Engineer: The target is Ribosomal RNA methyltransferase FtsJ domain-containing protein, possibly just one domain of it.

Target sequence: MTTFVSRAGAKLEHALKEFNIDVKDLVCVDLGSSTGGFTDCLLRNGAKKVYAVEKGYGVLEWKLRQDERVVVMERQNALFVELPEKVDVAVIDCGWTKQKLILPKALDLIKDGGGIISLLKPHYEADRSELYKGKVKEADVEKVRDRVIAELKQQGIEIEKFIESPITGSKGGNLEYLLLIRKK

Starting minibinder: MSIFEELRRNARTAEEREIVETIYDGMEQIRSGRASEESRERLLAYVRDKAPHVSPSLRRIARRFIRMLERM

Analyst: All structures and binding changes here are computed, and none is confirmed by measurement.

Engineer: Explain what changing the binder's glutamine 29 to lysine, glycine 33 to lysine, arginine 42 to phenylalanine and tyrosine 46 to leucine does to binding.

Analyst: It greatly impairs predicted binding, leaving no reliable bound structure. In the starting design, our current lead, Gln29 on helix 2 hydrogen-bonds to target Glu82. On helix 3, Arg42 forms a salt bridge with target Asp108, and Tyr46 rests against target Leu79. Phenylalanine cannot make that bridge, but no single change can be blamed.

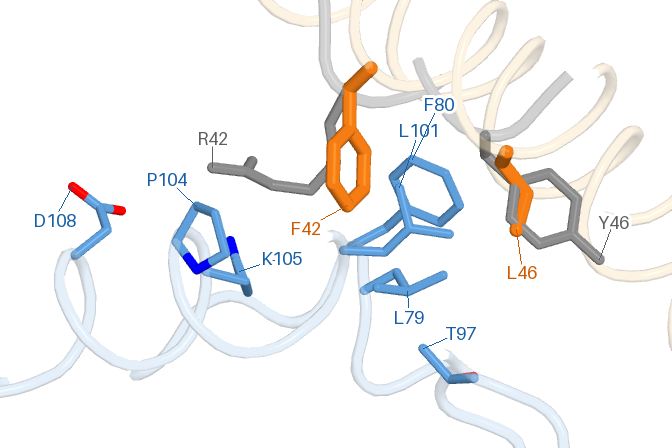
Arginine 42 to phenylalanine and tyrosine 46 to leucine near target Leu79, Phe80 and Asp108, with old side chains gray, new ones orange and target residues blue. The close-ups each come from a single predicted structure, whose polar contacts are dashed; the text goes by what most predictions agree on, which may be fewer bonds.

Engineer: How do glycine 26 to tyrosine and arginine 42 to phenylalanine change affinity?

Analyst: They probably lower it sharply, and the placement becomes uncertain. Binder Gly26 only grazes target Phe80, so tyrosine may not fit. Arg42's charge goes again too.

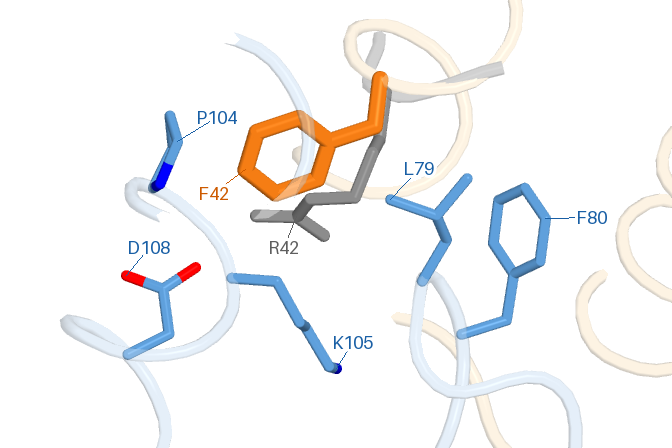
Arginine 42 to phenylalanine, overlaid on the earlier pose by target Phe80 and Asp108.

Engineer: Indicate whether arginine 34 to tyrosine with serine 39 to histidine raises, lowers or preserves binding.

Analyst: It lowers predicted binding greatly. Loop residue 34 loses its faint touch on target Glu82. His39 meets target Phe80 more fully than serine does, but binder Asp25 loses its salt bridge to target Lys55, and Gln29 and Arg42 lose some packing. The added bulk may displace its neighbors.

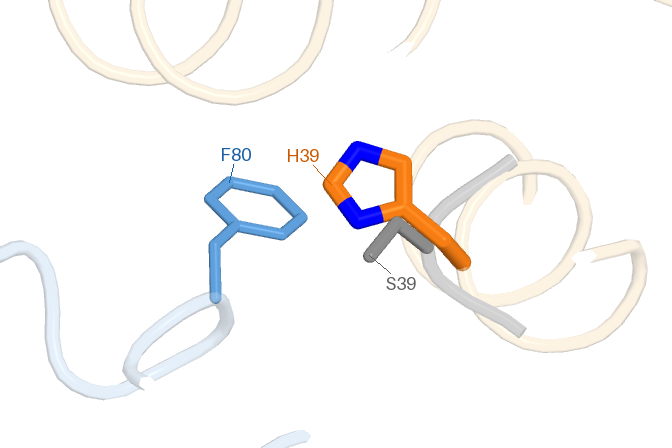
Serine 39 to histidine beside target Phe80.

Engineer: I'm worried leucine 43 to methionine and aspartate 49 to isoleucine might wreck binding. Should I be?

Analyst: Yes, binding is predicted to worsen greatly. Met43 keeps leucine's contact with target Phe80. Ile49 lies against target Lys100 and Leu101 but gives up aspartate's salt bridges to Lys98 and Lys100, while binder Arg42 leaves target Leu79. Which loss matters is unclear.

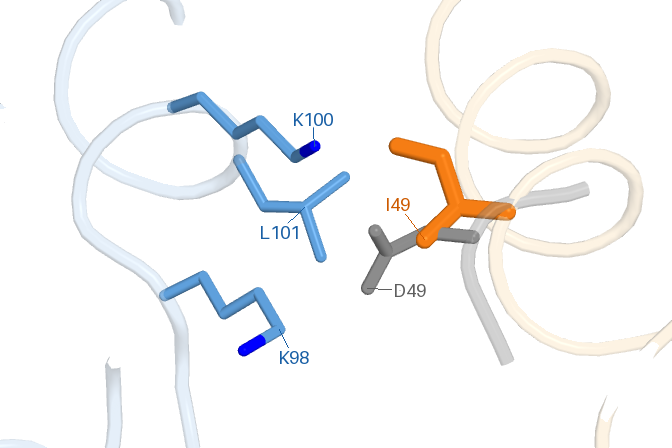
Aspartate 49 to isoleucine near target Lys98, Lys100 and Leu101.

Engineer: Explain the effect of glycine 33 to alanine, alanine 35 to methionine, arginine 42 to leucine and leucine 43 to lysine.

Analyst: Modelled binding is severely impaired, with no dependable arrangement. Besides removing Arg42's bridge, this mutant puts a charge where binder Leu43 meets target Phe80, plausibly a poor match for an aromatic ring.

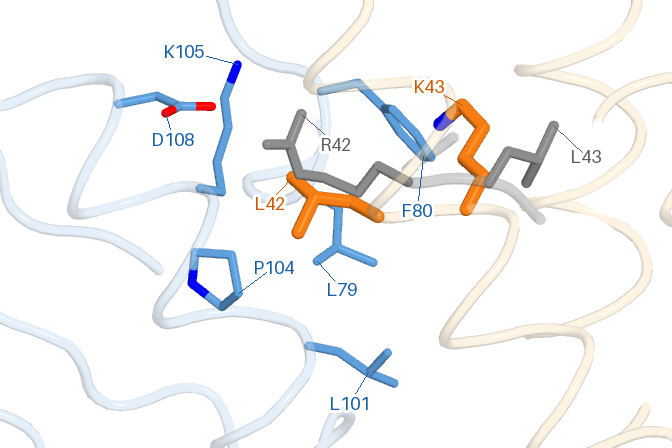
Arginine 42 to leucine and leucine 43 to lysine, overlaid on the earlier pose by target Phe80 and Asp108.

Engineer: How do methionine 1 to glutamine, aspartate 25 to glutamate, aspartate 49 to alanine and isoleucine 66 to methionine change affinity?

Analyst: They probably lower it greatly, and the complex is uncertain. Binder Met1 and Ile66 have no steady target contact. Asp25 engages target Lys55 and Asn77, perhaps at a distance that glutamate overshoots, and alanine cannot make Asp49's salt bridges.

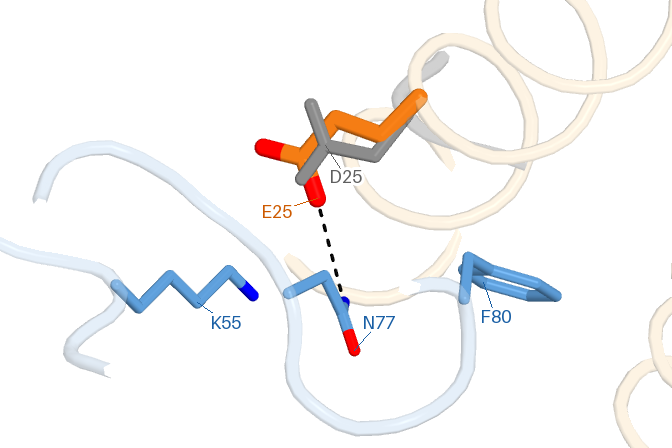
Aspartate 25 to glutamate near target Lys55, Asn77 and Phe80.

Engineer: Indicate what happens with threonine 22 to tyrosine, glutamine 29 to isoleucine, arginine 42 to tyrosine and tyrosine 46 to leucine.

Analyst: Predicted binding falls steeply, without a trustworthy pose. The current lead's Thr22 hydrogen-bonds to target Asn77, and tyrosine may be too large for that job. The side chains serving target Glu82, Asp108 and Leu79 change as well.

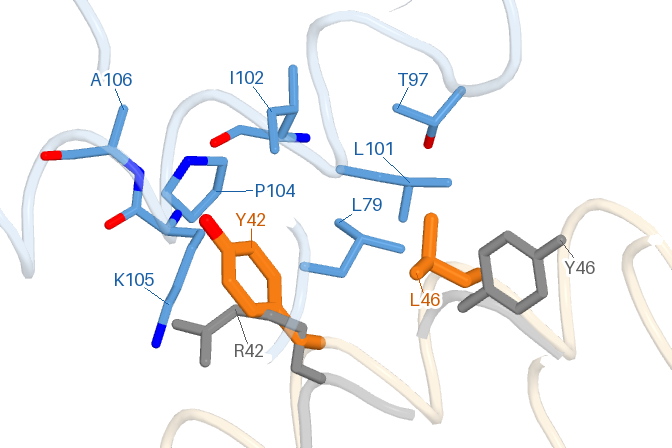
Arginine 42 to tyrosine and tyrosine 46 to leucine, overlaid on the earlier pose by target Leu79, Leu101 and Lys105.

Engineer: Should I worry about arginine 34 to glutamate and alanine 35 to isoleucine?

Analyst: Yes, binding is predicted to worsen. Both binder loop residues lose their light contact with target Glu82. Glutamate could repel that acid, though such faint contacts explain little.

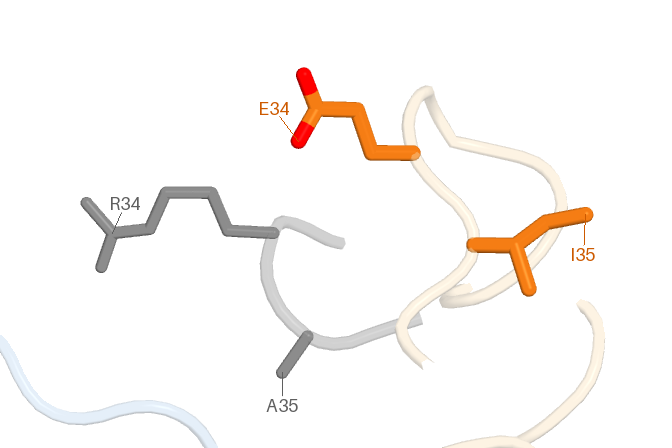
Arginine 34 to glutamate and alanine 35 to isoleucine, with the old binder overlaid on the new pose and no target residue close enough to draw.

Engineer: Explain what aspartate 25 to tryptophan and alanine 45 to tyrosine do.

Analyst: They impair predicted binding. Where alanine only skims target Leu101, Tyr45 lies against Lys100 and Leu101 and hydrogen-bonds to Gln155. Trp25 still touches target Asn77 but loses the hydrogen bond to it and the bridge to Lys55. Those polar losses may outweigh the extra packing.

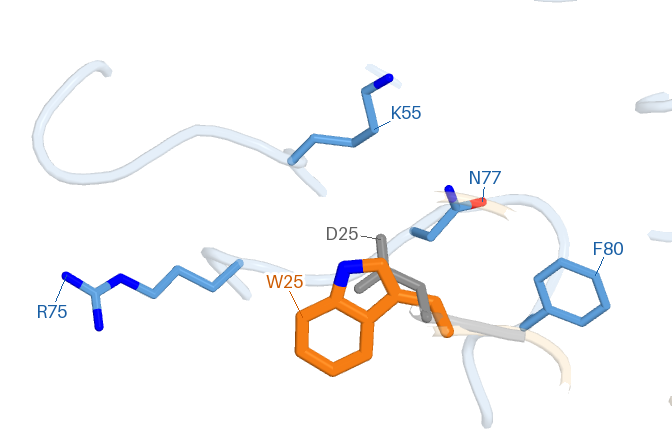
Aspartate 25 to tryptophan near target Lys55, Asn77 and Phe80.

Engineer: How do glutamate 18 to leucine, glutamine 29 to methionine, alanine 35 to aspartate and aspartate 49 to proline change affinity?

Analyst: They probably lower it drastically, with no credible placement. Proline could distort the binder's helix 3 where it meets target Lys98 and Leu101, and Asp35 brings negative charge near target Glu82.

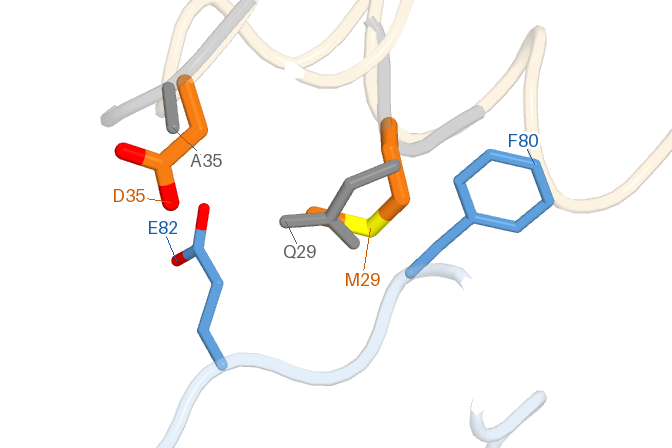
Glutamine 29 to methionine and alanine 35 to aspartate, overlaid on the earlier pose by target Phe80 and Glu82.

Engineer: Indicate whether arginine 34 to glutamine with lysine 50 to glutamate raises, lowers or preserves binding.

Analyst: It roughly preserves predicted binding, so the current lead stays. Faint contacts with target Glu82 and Trp96 disappear, while binder Glu15 reaches Trp96 and Asp49 settles against target Lys100. Neither original side chain seems essential.

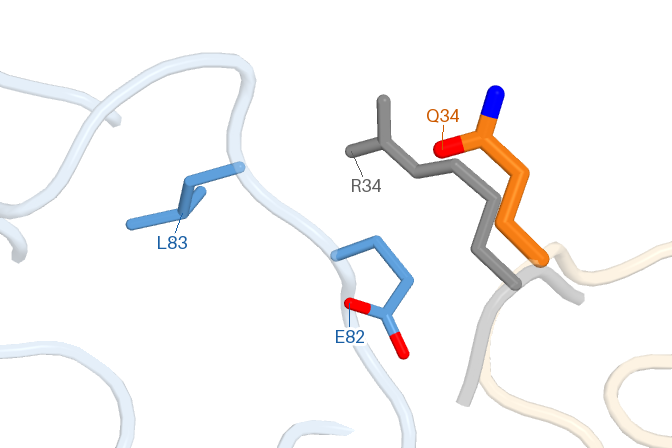
Arginine 34 to glutamine near target Glu82 and Leu83.

Engineer: I'm worried about arginine 42 to tryptophan and aspartate 49 to valine. Should I be?

Analyst: Yes, binding is predicted to worsen greatly, and the pose is unreliable. Binder Arg42 combines packing against target Leu79 and Phe80 with a charge for Asp108, and tryptophan could supply only the packing. Valine's share cannot be separated.

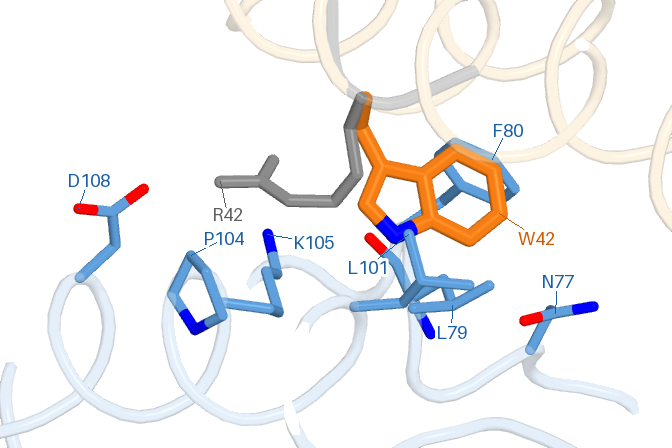
Arginine 42 to tryptophan, overlaid on the earlier pose by target Leu79, Phe80 and Asp108.

Engineer: Explain the effect of glutamate 21 to lysine, glycine 26 to proline, glutamine 29 to glutamate and aspartate 49 to serine.

Analyst: Computed binding is heavily impaired, with no settled complex. Proline may kink the binder's helix 2. Lys21 and Glu29 would also sit near like charges, target Lys55 and Glu82 respectively.

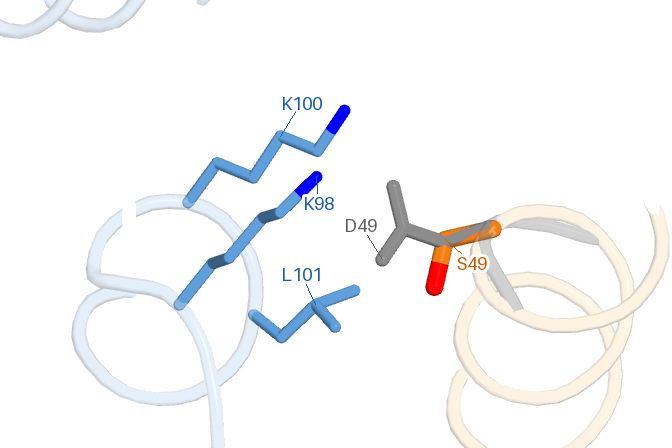
Aspartate 49 to serine, overlaid on the earlier pose by target Lys98, Lys100 and Leu101.

Engineer: How do leucine 43 to methionine and tyrosine 46 to threonine change affinity?

Analyst: They probably lower it substantially, leaving the placement in doubt. The original binder residues cover target Phe80 and Leu79. Threonine may be too short to replace the ring, although Met43 also appears in an earlier mutant predicted to bind poorly.

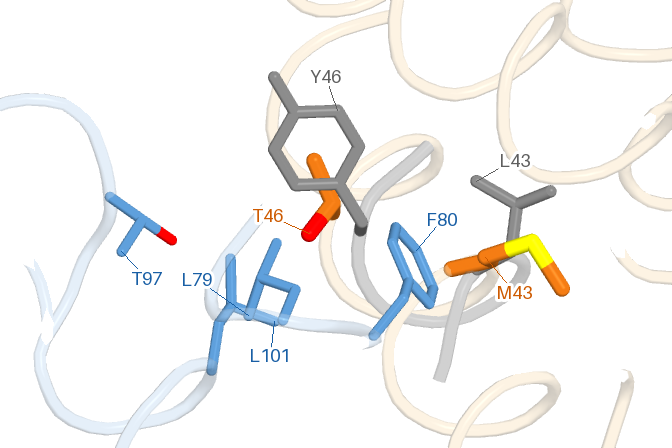
Leucine 43 to methionine and tyrosine 46 to threonine, overlaid on the earlier pose by target Leu79 and Phe80.

Engineer: Indicate what happens with glutamate 18 to glutamine, glycine 26 to proline, leucine 43 to methionine and aspartate 49 to glutamate.

Analyst: Predicted binding drops sharply, and no convincing pose emerges. Glu49 keeps the charge facing the target's lysines, so I suspect binder Pro26 or Met43, both at positions beside target Phe80.

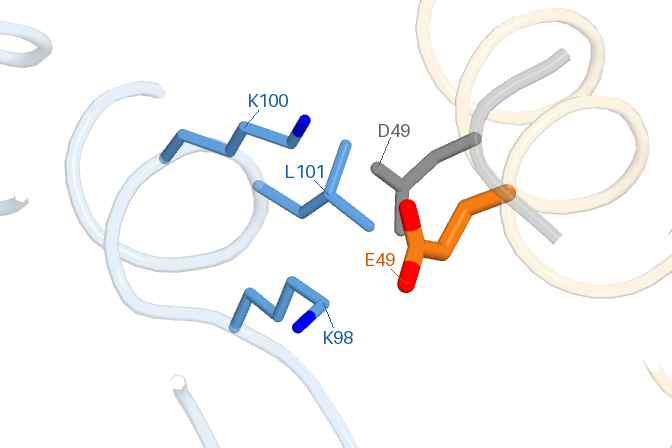
Aspartate 49 to glutamate near target Lys98, Lys100 and Leu101.

Engineer: Might glutamate 18 to lysine, aspartate 25 to phenylalanine, arginine 42 to glutamate and aspartate 49 to glutamate wreck binding?

Analyst: Yes, it is predicted to worsen greatly, with no reliable structure. Binder Arg42 sits near target Lys105, which an acid might suit, but glutamate would also face target Asp108. Phe25 cannot keep aspartate's polar bonds either.

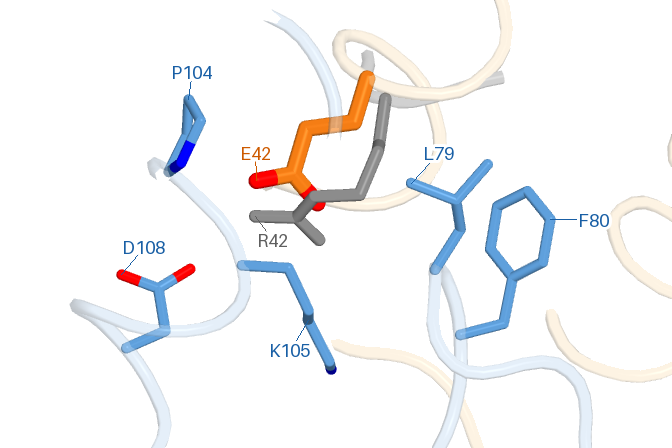
Arginine 42 to glutamate, overlaid on the earlier pose by target Lys105 and Asp108.

Engineer: Explain what glutamate 28 to alanine and glutamate 38 to glutamine do.

Analyst: They enhance predicted binding, and this mutant becomes the current lead. Neither glutamate has a steady target contact, nor does Ala28. Gln38 brushes target Asp108, and binder Glu15 gains a salt bridge with target Arg128. Removing negative charge near Asp108 may ease repulsion, but neither change is isolated.

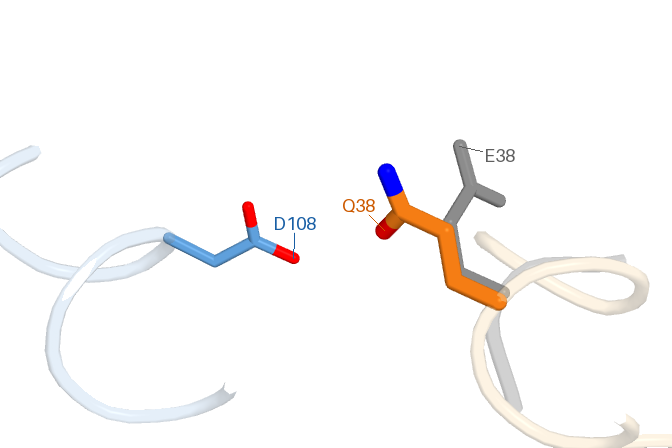
Glutamate 38 to glutamine beside target Asp108.

Engineer: On that lead, how do threonine 22 to asparagine, glutamine 29 to alanine, aspartate 49 to valine and lysine 50 to glutamate change affinity?

Analyst: They probably raise it, and all are kept. Asn22 retains this lead's hydrogen bonds to target Lys55 and Asn77, trading contact with Phe80 for Trp96. Ala29 still touches Phe80 but lets go of Glu82. Val49 lies against target Lys98, Lys100 and Leu101 without salt bridges, while Glu50 now bridges to Lys98. Packing and charge may work well split between these neighbors, though no change earns sole credit.

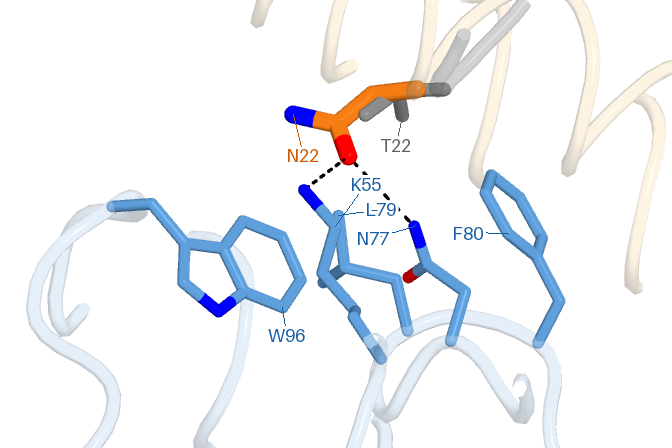
Threonine 22 to asparagine near target Lys55, Asn77 and Trp96.

Engineer: Which design is best overall?

Analyst: That mutant, which also carries Ala28 and Gln38. Its modelled interface is confident, and it is predicted to bind far better than the start.

Final sequence: MSIFEELRRNARTAEEREIVENIYDGMAAIRSGRASEQSRERLLAYVRVEAPHVSPSLRRIARRFIRMLERM

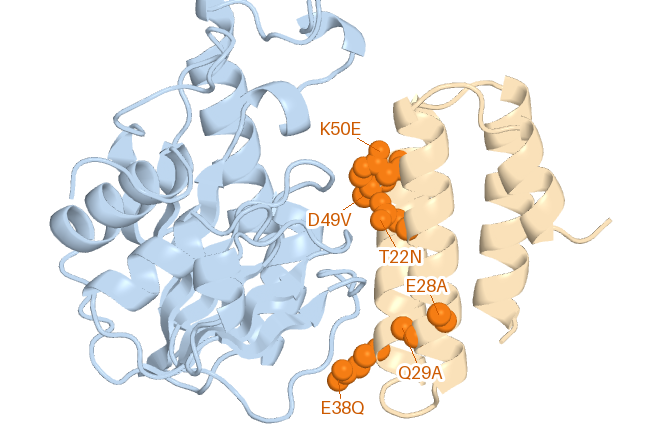
The final complex, with the target pale blue, the binder pale orange and side chains that differ from the start as orange spheres.

Engineer: What does this target want from a binder?

Analyst: The predictions favor nonpolar cover for target Leu79, Phe80 and Leu101, supplied by binder Ala29, Leu43, Tyr46 and Val49. Around that, they favor compact polar residues at binder 22 and 25 for target Asn77, and acids at 18 and 50 for target Lys55 and Lys98. Binder Arg42 pairs with target Asp108, and every mutant replacing it fares far worse, though always with other changes.

They disfavor prolines in the contacting helices, bulk at binder 26 or 39, aromatics at 25, replacing Leu43 or shrinking Tyr46, and acids facing target Glu82 or Asp108. Because the changes come in groups, each of these remains an inference.